# Shaping an antibody against a 2'-5' RNA ligase

The starting design is an antibody Fv whose long CDR-H3 loop stretches across its target, a 2'-5' RNA ligase from Clostridiaceae. Every binding outcome here is a prediction drawn from a modeled complex, so neither structures nor results are measured.

Target sequence: MKYYLVALFDKDSYSFVESIQKNICKKYKLYRKLPVLHITLEVIDDPDIDKLDKIVSDVMKPYKRFRVELNGVICFDPPYKSVNLKVENKGYITRLVRHINENLKIHHFKVREDINNWDLHVSLASTNYAIRKWSTDEYRIACENTRNANPKKVARIDRLELWKPINNKKTMTVKSFSLKEY

Starting design: VH: QVQLVQSGAEVKKPGSSVKVSCKASGGDSYNLQIGWVRQAPGQGLEWVGSVNINNGKTNYARKFQGRVTITADKSSNIAYMELTSLRFEDTAVYYCARVGRGAGGHGLGAPTPVPYVWGQGTTVTVSS VL: QSALTQPPSASGSPGQSVTISCTGTYNDFGDDFTVSWYQQHAGKVPKLMIFENNQRLSGVPDRFSGSKSGNTASLTVSGLQAEDEADYYCSSFEWTSSENVFGGGTKLTVL

Predicted structure:
């Protein structure tokens, strides 16, 4: 089973991204309940959860709440058809992703082998967990409209969570890692 | 519309080289990946390798390692596949394909590459 | 000698259902064995029908369905029609080598 280590936004930053998500997802009726907005930092295959918790907690000790730059749109082509906000690969988030990946590899966790091909992003709309499979034309229009709006925000991350591969807000979170203020 | 147009048929002698081109047009150019698949007469599909046109990153199937070179020209959206030290069994139709990918992460699945739009094919015949 | 094993042939009469299997190993594909299915008519280019085990592309008839159990994926063609006569290939990503692989193909004959 794959588990997902994600970064989550503070309230104000979440509201900004959610407004964009709602605009797309409501227009095309993709979801009954909107998925939780997040940045995926790492994917871990069949981990020892207690050992993972300790390593991530230790890596995070010197990290406080930090900023990320949301800058424009990444669209992934058919068959996947997803529209995403681009997260700039710089600053604290880049160091944190690298440190987590390196520390998990040293402890023999099965993690991403090619983090350089991993685009940091926030998913706004996709076919996964959707109640409706949008057409290629709908995807292209949504991608173009979102790209033309050219969304930009300095957003704030206030915690990490470890998620199961399910879309259920009540049961998907396995562990939570709060970041200290300043 | 996404389209892939390949170079024309080639007749080559054993021991020589062939270079096939694939021009991509239409669609979103972000993370444009071109894969190469061959099919010998009466045989199945066989993966050769791939290139990301935007960053030049390649992947080669183990069977072709050392004999294949896949390159890209970002300014023209053309990918090239060169196969060296040609043998009679290299006689095949060589397809290029635009490879779709997931971003990976929660709700996006694994980053599993999927060829989804195919070029018309280039027949390469190796004969003496 | 593909890492994905398909039967070399399958057949059925019009209106029947036919299932084509595609088997990989945990060592080559891991826990998330994920298969795409391609249809190829004689003399034509391959066409993607199904991806992510069971996701039909727009325009693919719903009589084509995909499923997976463990390391075996299946393509089922129900209500078999004459135009379904073609070669069918499964494909997956082999994580140990970071390469795509195709099954050997299954020739589907409509009797």
């Amino acid at each position: 089973m794959k588990y997902y280590l994600v970064a989550l936004f503070d309230k104000d930053s979440y509201s900004f991204v959610e407004s964009i998500q709602k605009n797309i997802c409501k227009k095309y009726k993709l979801y009954r309940k909107l998925p939780v907005l997040h940045i995926t930092l790492e994917v871990i295959d069949d981990p020892d959860i207690d050992k993972l918790d300790k390593i991530v907690s230790d890596v995070m000790k010197p990290y406080k709440r930090f900023r990320v730059e949301l800058n424009g749109v990444i669209c992934f082509d058919p068959p996947y058809k997803s529209v995403n906000l681009k997260v700039e690969n710089k600053g604290y988030i880049t160091r944190l992703v690298r440190h987590i990946n390196e520390n998990l590899k040293i402890h023999h966790f099965k993690v991403r082998e090619d983090i350089n091909n991993w685009d940091l992003h926030v998913s706004l709309a996709s076919t996964n967990y959707a109640i409706r499979k949008w057409s290629t034309d709908e995807y292209r229009i949504a991608c173009e409209n979102t790209r033309n709006a050219n969304p930009k925000k300095v957003a704030r991350i206030d915690r990490l969570e470890l998620w199961k591969p399910i879309n259920n807000k009540k049961t998907m979170t396995v562990k939570s890692f709060s970041l200290k203020e300043y | 519309q996404v389209q892939l147009v390949q170079s024309g048929a080639e007749v080559k002698k054993p021991g020589s080289s062939v270079k096939v081109s694939c021009k991509a047009s239409g669609g979103d150019s972000y993370n444009l990946q071109i894969g190469w698949v061959r099919q010998a007469p009466g045989q199945g599909l066989e993966w050769v390798g791939s290139v990301n046109i935007n960053n030049g990153k390649t992947n080669y199937a183990r069977k072709f390692q050392g004999r294949v070179t896949i390159t890209a020209d970002k300014s023209s959206n053309i990918a090239y596949m060169e196969l060296t030290s040609l043998r009679f069994e290299d006689t095949a139709v060589y397809y290029c394909a635009r490879v779709g990918r997931g971003a990976g992460g929660h709700g996006l699945g694994a980053p599993t590459p999927v060829p989804y739009v195919w070029g018309q094919g280039t027949t390469v015949t190796v004969s003496s | 000698q593909s890492a994905l094993t398909q039967p070399p042939s399958a057949s059925g009469s019009p209106g029947q259902s036919v299932t084509i299997s595609c088997t990989g190993t945990y060592n080559d594909f891991g826990d998330d064995f994920t298969v795409s299915w391609y249809q190829q008519h004689a003399g034509k280019v391959p066409k993607l029908m199904i991806f992510e085990n069971n996701q039909r592309l727009s325009g693919v008839p719903d009589r084509f369905s995909g499923s997976k159990s463990g390391n075996t994926a299946s393509l089922t063609v129900s209500g078999l029609q004459a135009e379904d006569e073609a070669d069918y290939y499964c494909s997956s990503f082999e994580w140990t080598s970071s390469e795509n692989v195709f099954g050997g193909g299954t020739k589907l004959t409509v009797l």

HC and LC mark the binder's heavy and light chains, each numbered sequentially. CDR-H3 reaches target Y4, H38 and W163 with its tip, while its base and the neighboring LC residues meet the target loop from D77 to Y80. CDR-H1 lies by target I74 and R147, and CDR-L1 and CDR-L3 face target K2, D45 and K110. Each round is compared with the baseline, the best design up to that point.

## The CDR-H3 tip and CDR-L1

Round 1 combines HC G104→K and HC H106→Q, and the pair is predicted to diminish binding sharply. HC G104 only grazes target W118 and H121, whereas HC H106 rests against target Y4, H38 and W163 and hydrogen bonds to T40, K164 and I166. The variant has no reliable pose, so its contacts cannot be read. A long lysine may not fit where glycine sat, but the two effects cannot be separated.

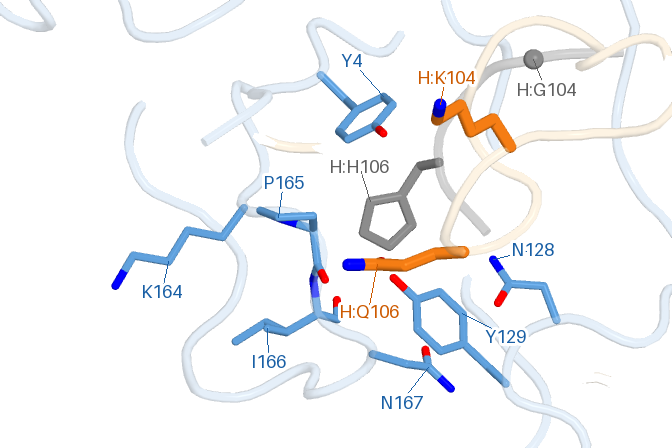
HC H106→Q and G104→K, laid onto the earlier pose near target Y4, Y129 and K164 to I166, with old side chains gray, new ones orange and target residues blue. Each close-up shows one of several predicted models, with close polar atoms joined by dashes; the text goes by what most predictions agree on, which may be fewer bonds.

With LC D31→S, round 2 is predicted to bind far better. The aspartate sits close to target D45 and D46, where like charges repel. Serine instead hydrogen bonds to target D45 and the backbone of M1. Replacing repulsion with a small hydrogen-bond partner probably explains the gain, which comes despite a lost salt bridge between HC D28 and target R147. This variant becomes the baseline.

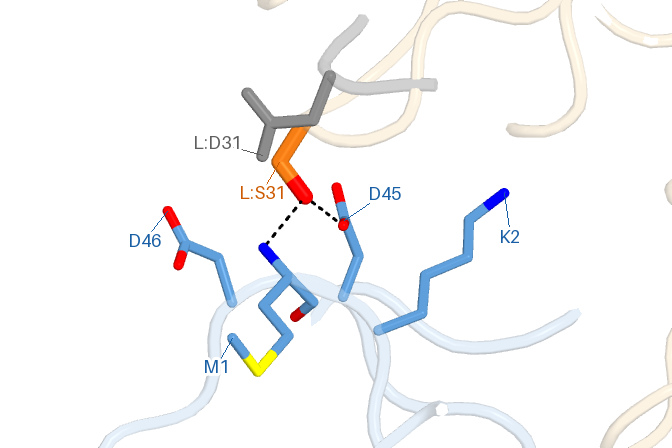
LC D31→S beside target M1, K2, D45 and D46.

## Along CDR-H3

Round 3 makes HC H106→G, and predicted binding stays about the same. In this baseline the histidine lies against target Y4, Y129 and W163. Glycine gives up that packing but forms backbone hydrogen bonds to target H38 and T40, which may compensate. A side chain with many contacts can evidently be dispensable. The baseline stands.

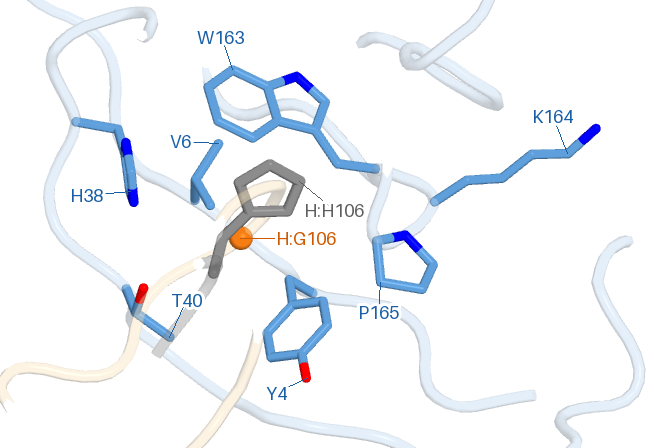
HC H106→G among target Y4, H38, T40 and W163.

HC G102→L, in round 4, is predicted to bind worse and is dropped. Both residues merely brush target Y80, so the larger one adds no packing. The binder shifts, and HC H106 loses target Y4 and W163. Glycine may allow a loop shape that leucine disfavors.

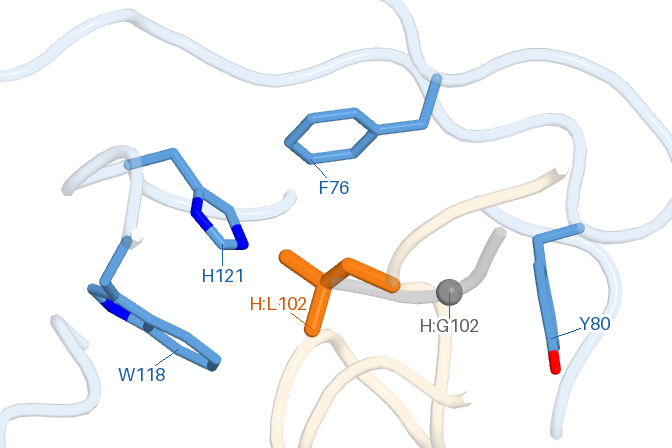
HC G102→L with target F76, Y80, W118 and H121.

Round 5 pairs HC R101→Y with HC Y116→L, with no appreciable change in predicted binding. Where the arginine made little contact, tyrosine packs against target F76 and D77 and makes backbone hydrogen bonds with P78 and Y80. Leucine, however, gives up the hydrogen bond from HC Y116 to target D77 and most of its contact with P78. Gains and losses may cancel in the shifted pose, and neither substitution is kept.

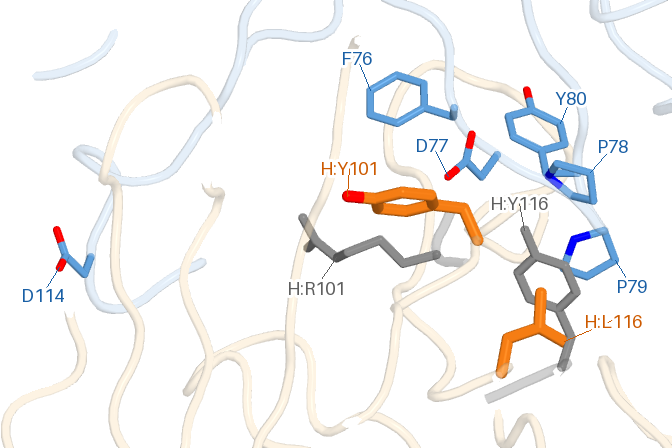
HC R101→Y and Y116→L along target F76 to Y80.

In round 6, HC G109→P and HC A110→V leave predicted binding essentially level. Proline, like the glycine, only skims target Y80, while valine finds new packing on target K2 and W118. Nearby, HC L108 loses target H121 and S123, so the loop seems to trade one set of contacts for another. The baseline is unchanged.

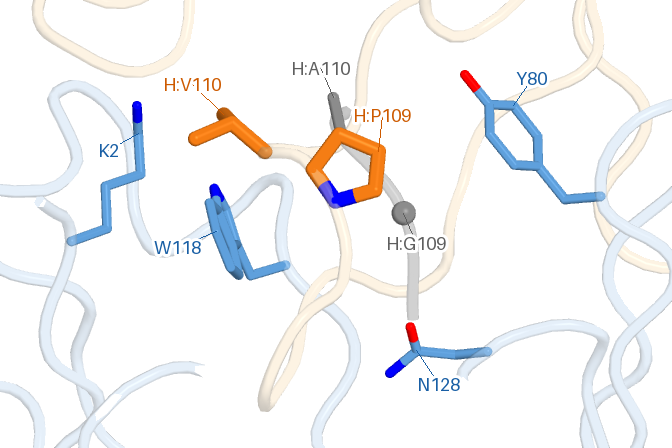
HC A110→V and G109→P with target K2, Y80, W118 and N128.

Round 7, HC G27→A with HC V114→E, is predicted to diminish binding. Position 27 has no stable contact either way. HC V114 lies on target P79 and Y80, and glutamate holds neither. A charged group is a poor match for those rings, making it the likelier cause, though it is not tested alone. Both are discarded.

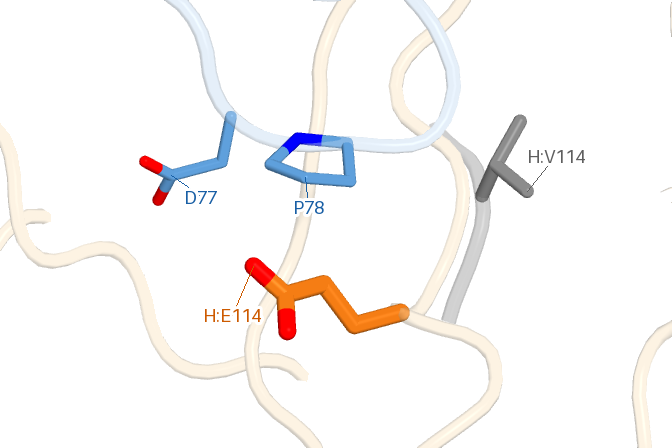
HC V114→E near target D77 and P78, with the old binder laid onto the new pose.

HC G107→S and LC T96→S come together in round 8 and are predicted to bind about as well as the baseline, which stays. HC position 107 loses its backbone hydrogen bond to target S126, and LC position 96 loses a faint contact with target E113. A new salt bridge from HC R101 to target D119 may offset this.

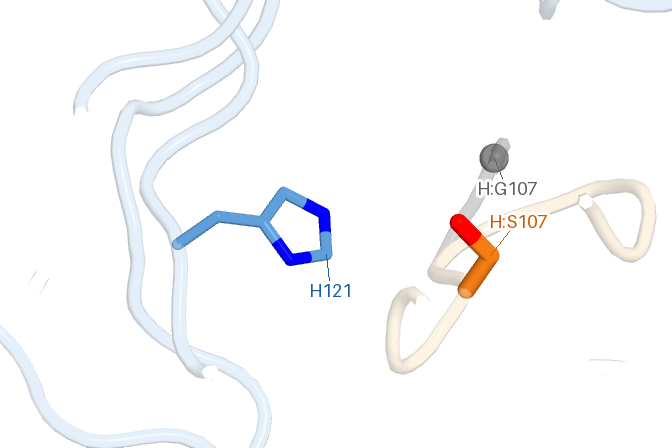
HC G107→S near target H121, with the old binder laid onto the new pose.

Round 9 introduces HC G100→T and HC Y116→W, and the variant is predicted to bind worse. Threonine turns glycine's glancing contacts into packing on target P79 and Y80 and a hydrogen bond to the D77 backbone. Tryptophan covers target D77 to P79 but loses the tyrosine's hydrogen bond to D77, and HC V114 loses P79. Crowding is possible, but the contacts do not clearly explain the decline. Neither is retained.

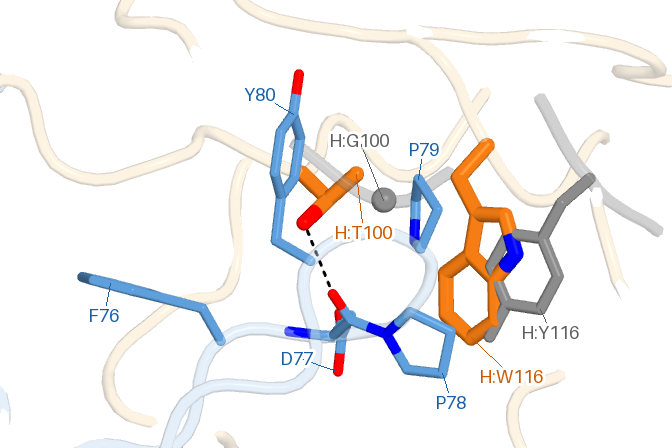
HC G100→T and Y116→W against target F76 to Y80.

## CDR-L1 and the CDR-H3 tip

For round 10, HC H106→L joins LC D32→G, and a large drop in binding is predicted. The binder moves, and leucine meets target P35 in place of the histidine's aromatic partners. Glycine abandons the aspartate's packing on target K2. Since round 3 tolerates losing the histidine, either leucine itself or the loss of LC D32 may be responsible. The baseline holds.

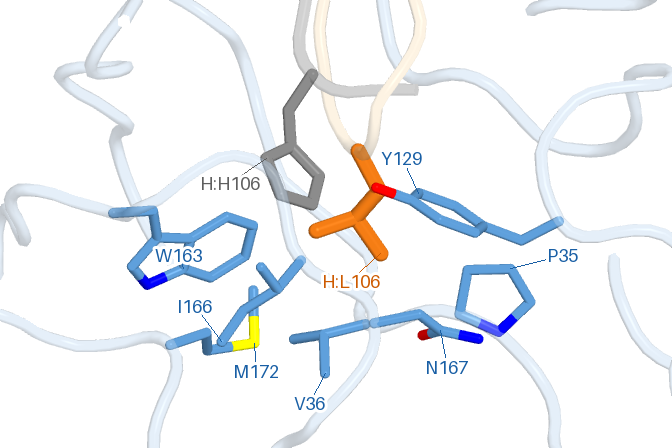
HC H106→L with target P35, Y129, W163 and I166.

Round 11 tries LC G30→Q and LC D32→E, which are predicted to bind much worse and are set aside. Glutamine loses glycine's slight contact with target D45. Glutamate keeps the packing on target K2 and forms a salt bridge with it, but also brings its charge near D45, and the pose shifts. Both variants that replace LC D32 fare badly, hinting that aspartate suits this spot, although each carries a second substitution.

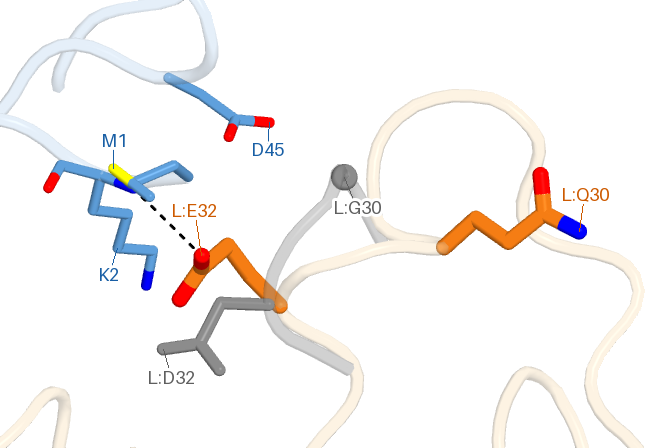
LC D32→E and G30→Q beside target M1, K2 and D45.

## CDR-H1, CDR-L3 and the surface around target K2

In round 12, HC D28→F and LC W95→F are predicted to boost binding. HC D28 hardly reaches target R140 and C143, while phenylalanine packs against both and against Y139. At LC position 95, the smaller ring keeps target K2, V111 and R112, exchanges D45 for V43, and gains a backbone hydrogen bond with E113. Better nonpolar fit at either site could account for the result. Both enter the baseline.

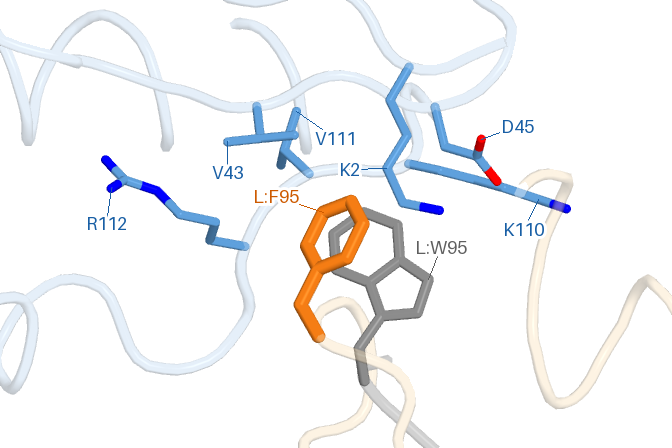
LC W95→F among target K2, V43, D45, V111 and R112.

LC F95→E alone, in round 13, is predicted to diminish binding. Glutamate forms a salt bridge with target K2, but sits near D45 and loses the ring's packing on V43, V111 and R112. This site appears to value nonpolar contact over an ion pair beside another acid. Phenylalanine stays.

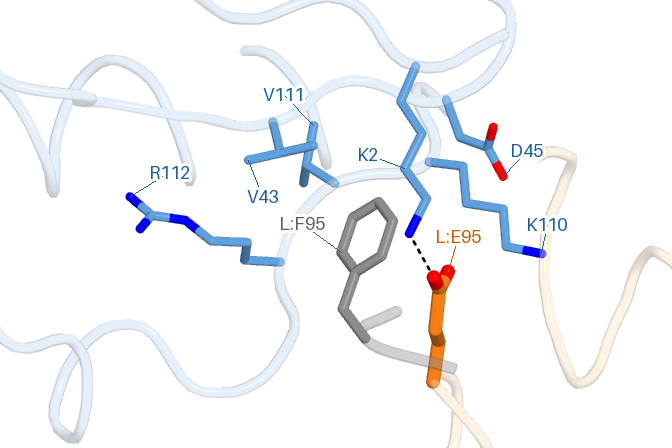
LC F95→E with target K2, V43, D45, V111 and R112.

Round 14 couples HC T112→F with LC F95→I and is predicted to bind worse. HC position 112 has only marginal contact with target Y80 before and after. Isoleucine loses the packing of LC F95 and just grazes target E113. Hydrophobicity without a ring's reach may be insufficient, though the HC change could also contribute. Both are dropped.

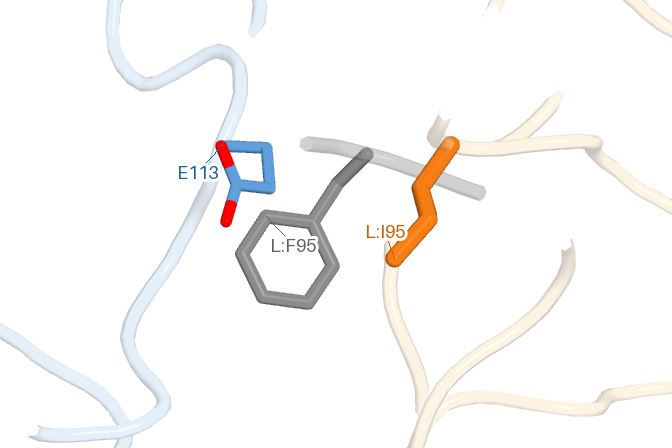
LC F95→I near target E113, with the old binder laid onto the new pose.

Weaker binding is predicted for round 15, HC G105→R with LC F95→Y. Tyrosine keeps target K2, V43 and R112 but loses V111 and the backbone bond to E113. Arginine skims target N128, Y129 and P165 where glycine skimmed Y4, T40 and W118, and HC G107 and L108 lose contacts. Either the added hydroxyl or a disturbed CDR-H3 could be the cause, and the baseline remains.

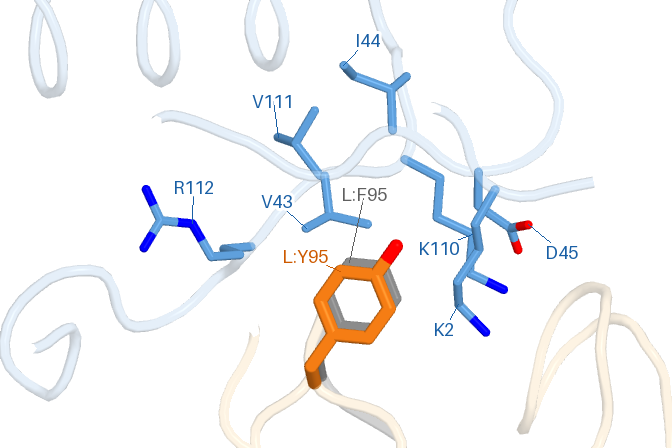
LC F95→Y with target K2, V43, V111 and R112.

Round 16 makes HC P113→S and LC F33→D, and the design is predicted to bind better. Neither original residue has a lasting target contact, nor does the serine. The aspartate forms a salt bridge with target K2, and unlike the glutamates tried at LC 32 and 95 it shows no close approach to D45. The pose also shifts, pairing HC K57 with target D119. The new charge pairs may help, as may freeing the loop from proline. Both substitutions are kept.

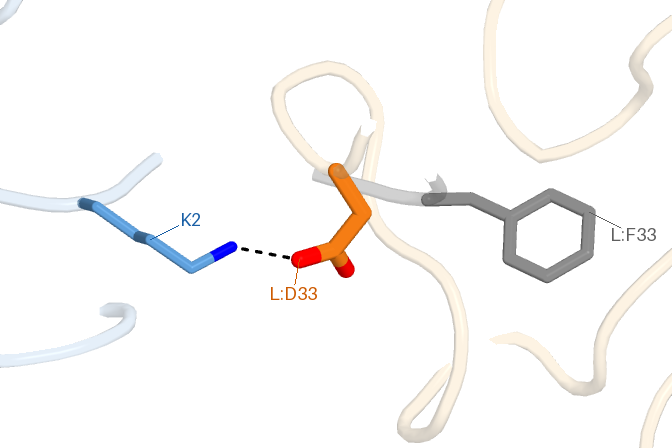
LC F33→D beside target K2.

## The assembled interface

The round 16 design is the best overall, carrying HC D28→F and P113→S and LC D31→S, F33→D and W95→F. It is predicted to bind far better than the start, with a confidently modeled interface.

Final design: VH: QVQLVQSGAEVKKPGSSVKVSCKASGGFSYNLQIGWVRQAPGQGLEWVGSVNINNGKTNYARKFQGRVTITADKSSNIAYMELTSLRFEDTAVYYCARVGRGAGGHGLGAPTSVPYVWGQGTTVTVSS VL: QSALTQPPSASGSPGQSVTISCTGTYNDFGSDDTVSWYQQHAGKVPKLMIFENNQRLSGVPDRFSGSKSGNTASLTVSGLQAEDEADYYCSSFEFTSSENVFGGGTKLTVL

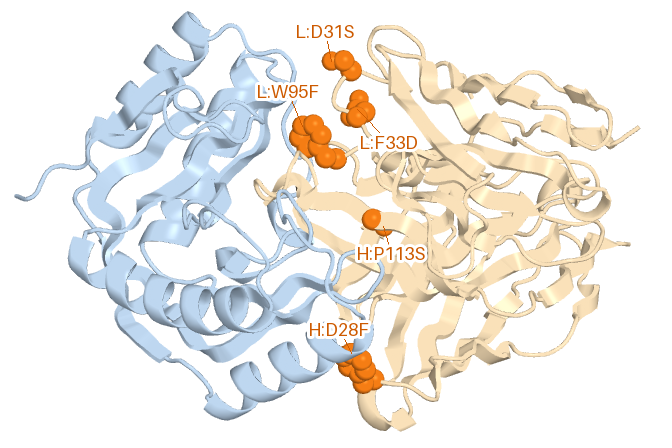
The final complex, with the target pale blue, the binder pale orange and side chains that differ from the start as orange spheres.

Around target K2 and D45, the predictions favor carefully placed charge: a small, neutral polar residue at LC 31, and aspartates at LC 32 and 33 pairing with K2. LC D32 remains near D45, so some repulsion is tolerated. At LC 95 they favor phenylalanine against target V43, V111 and R112.

The target's D77 to Y80 loop is held by a salt bridge from HC R98 and by nonpolar or aromatic packing from HC V114, HC Y116 and LC F51. HC F28 and Y30 supply rings for the helix from target Y139 to R147, while HC K57 and R101 supply positive charge for target D119. In the final pose, HC L108 covers target Y4 and W163. Several of these roles rest on modeled contacts alone.

The predictions argue against an acid at LC 31 or 95 and against bulk in place of HC G102. Less certainly, because the substitutions came in pairs, they disfavor charge at HC 114, replacing LC D32, and enlarging the glycines at HC 100, 104 and 105.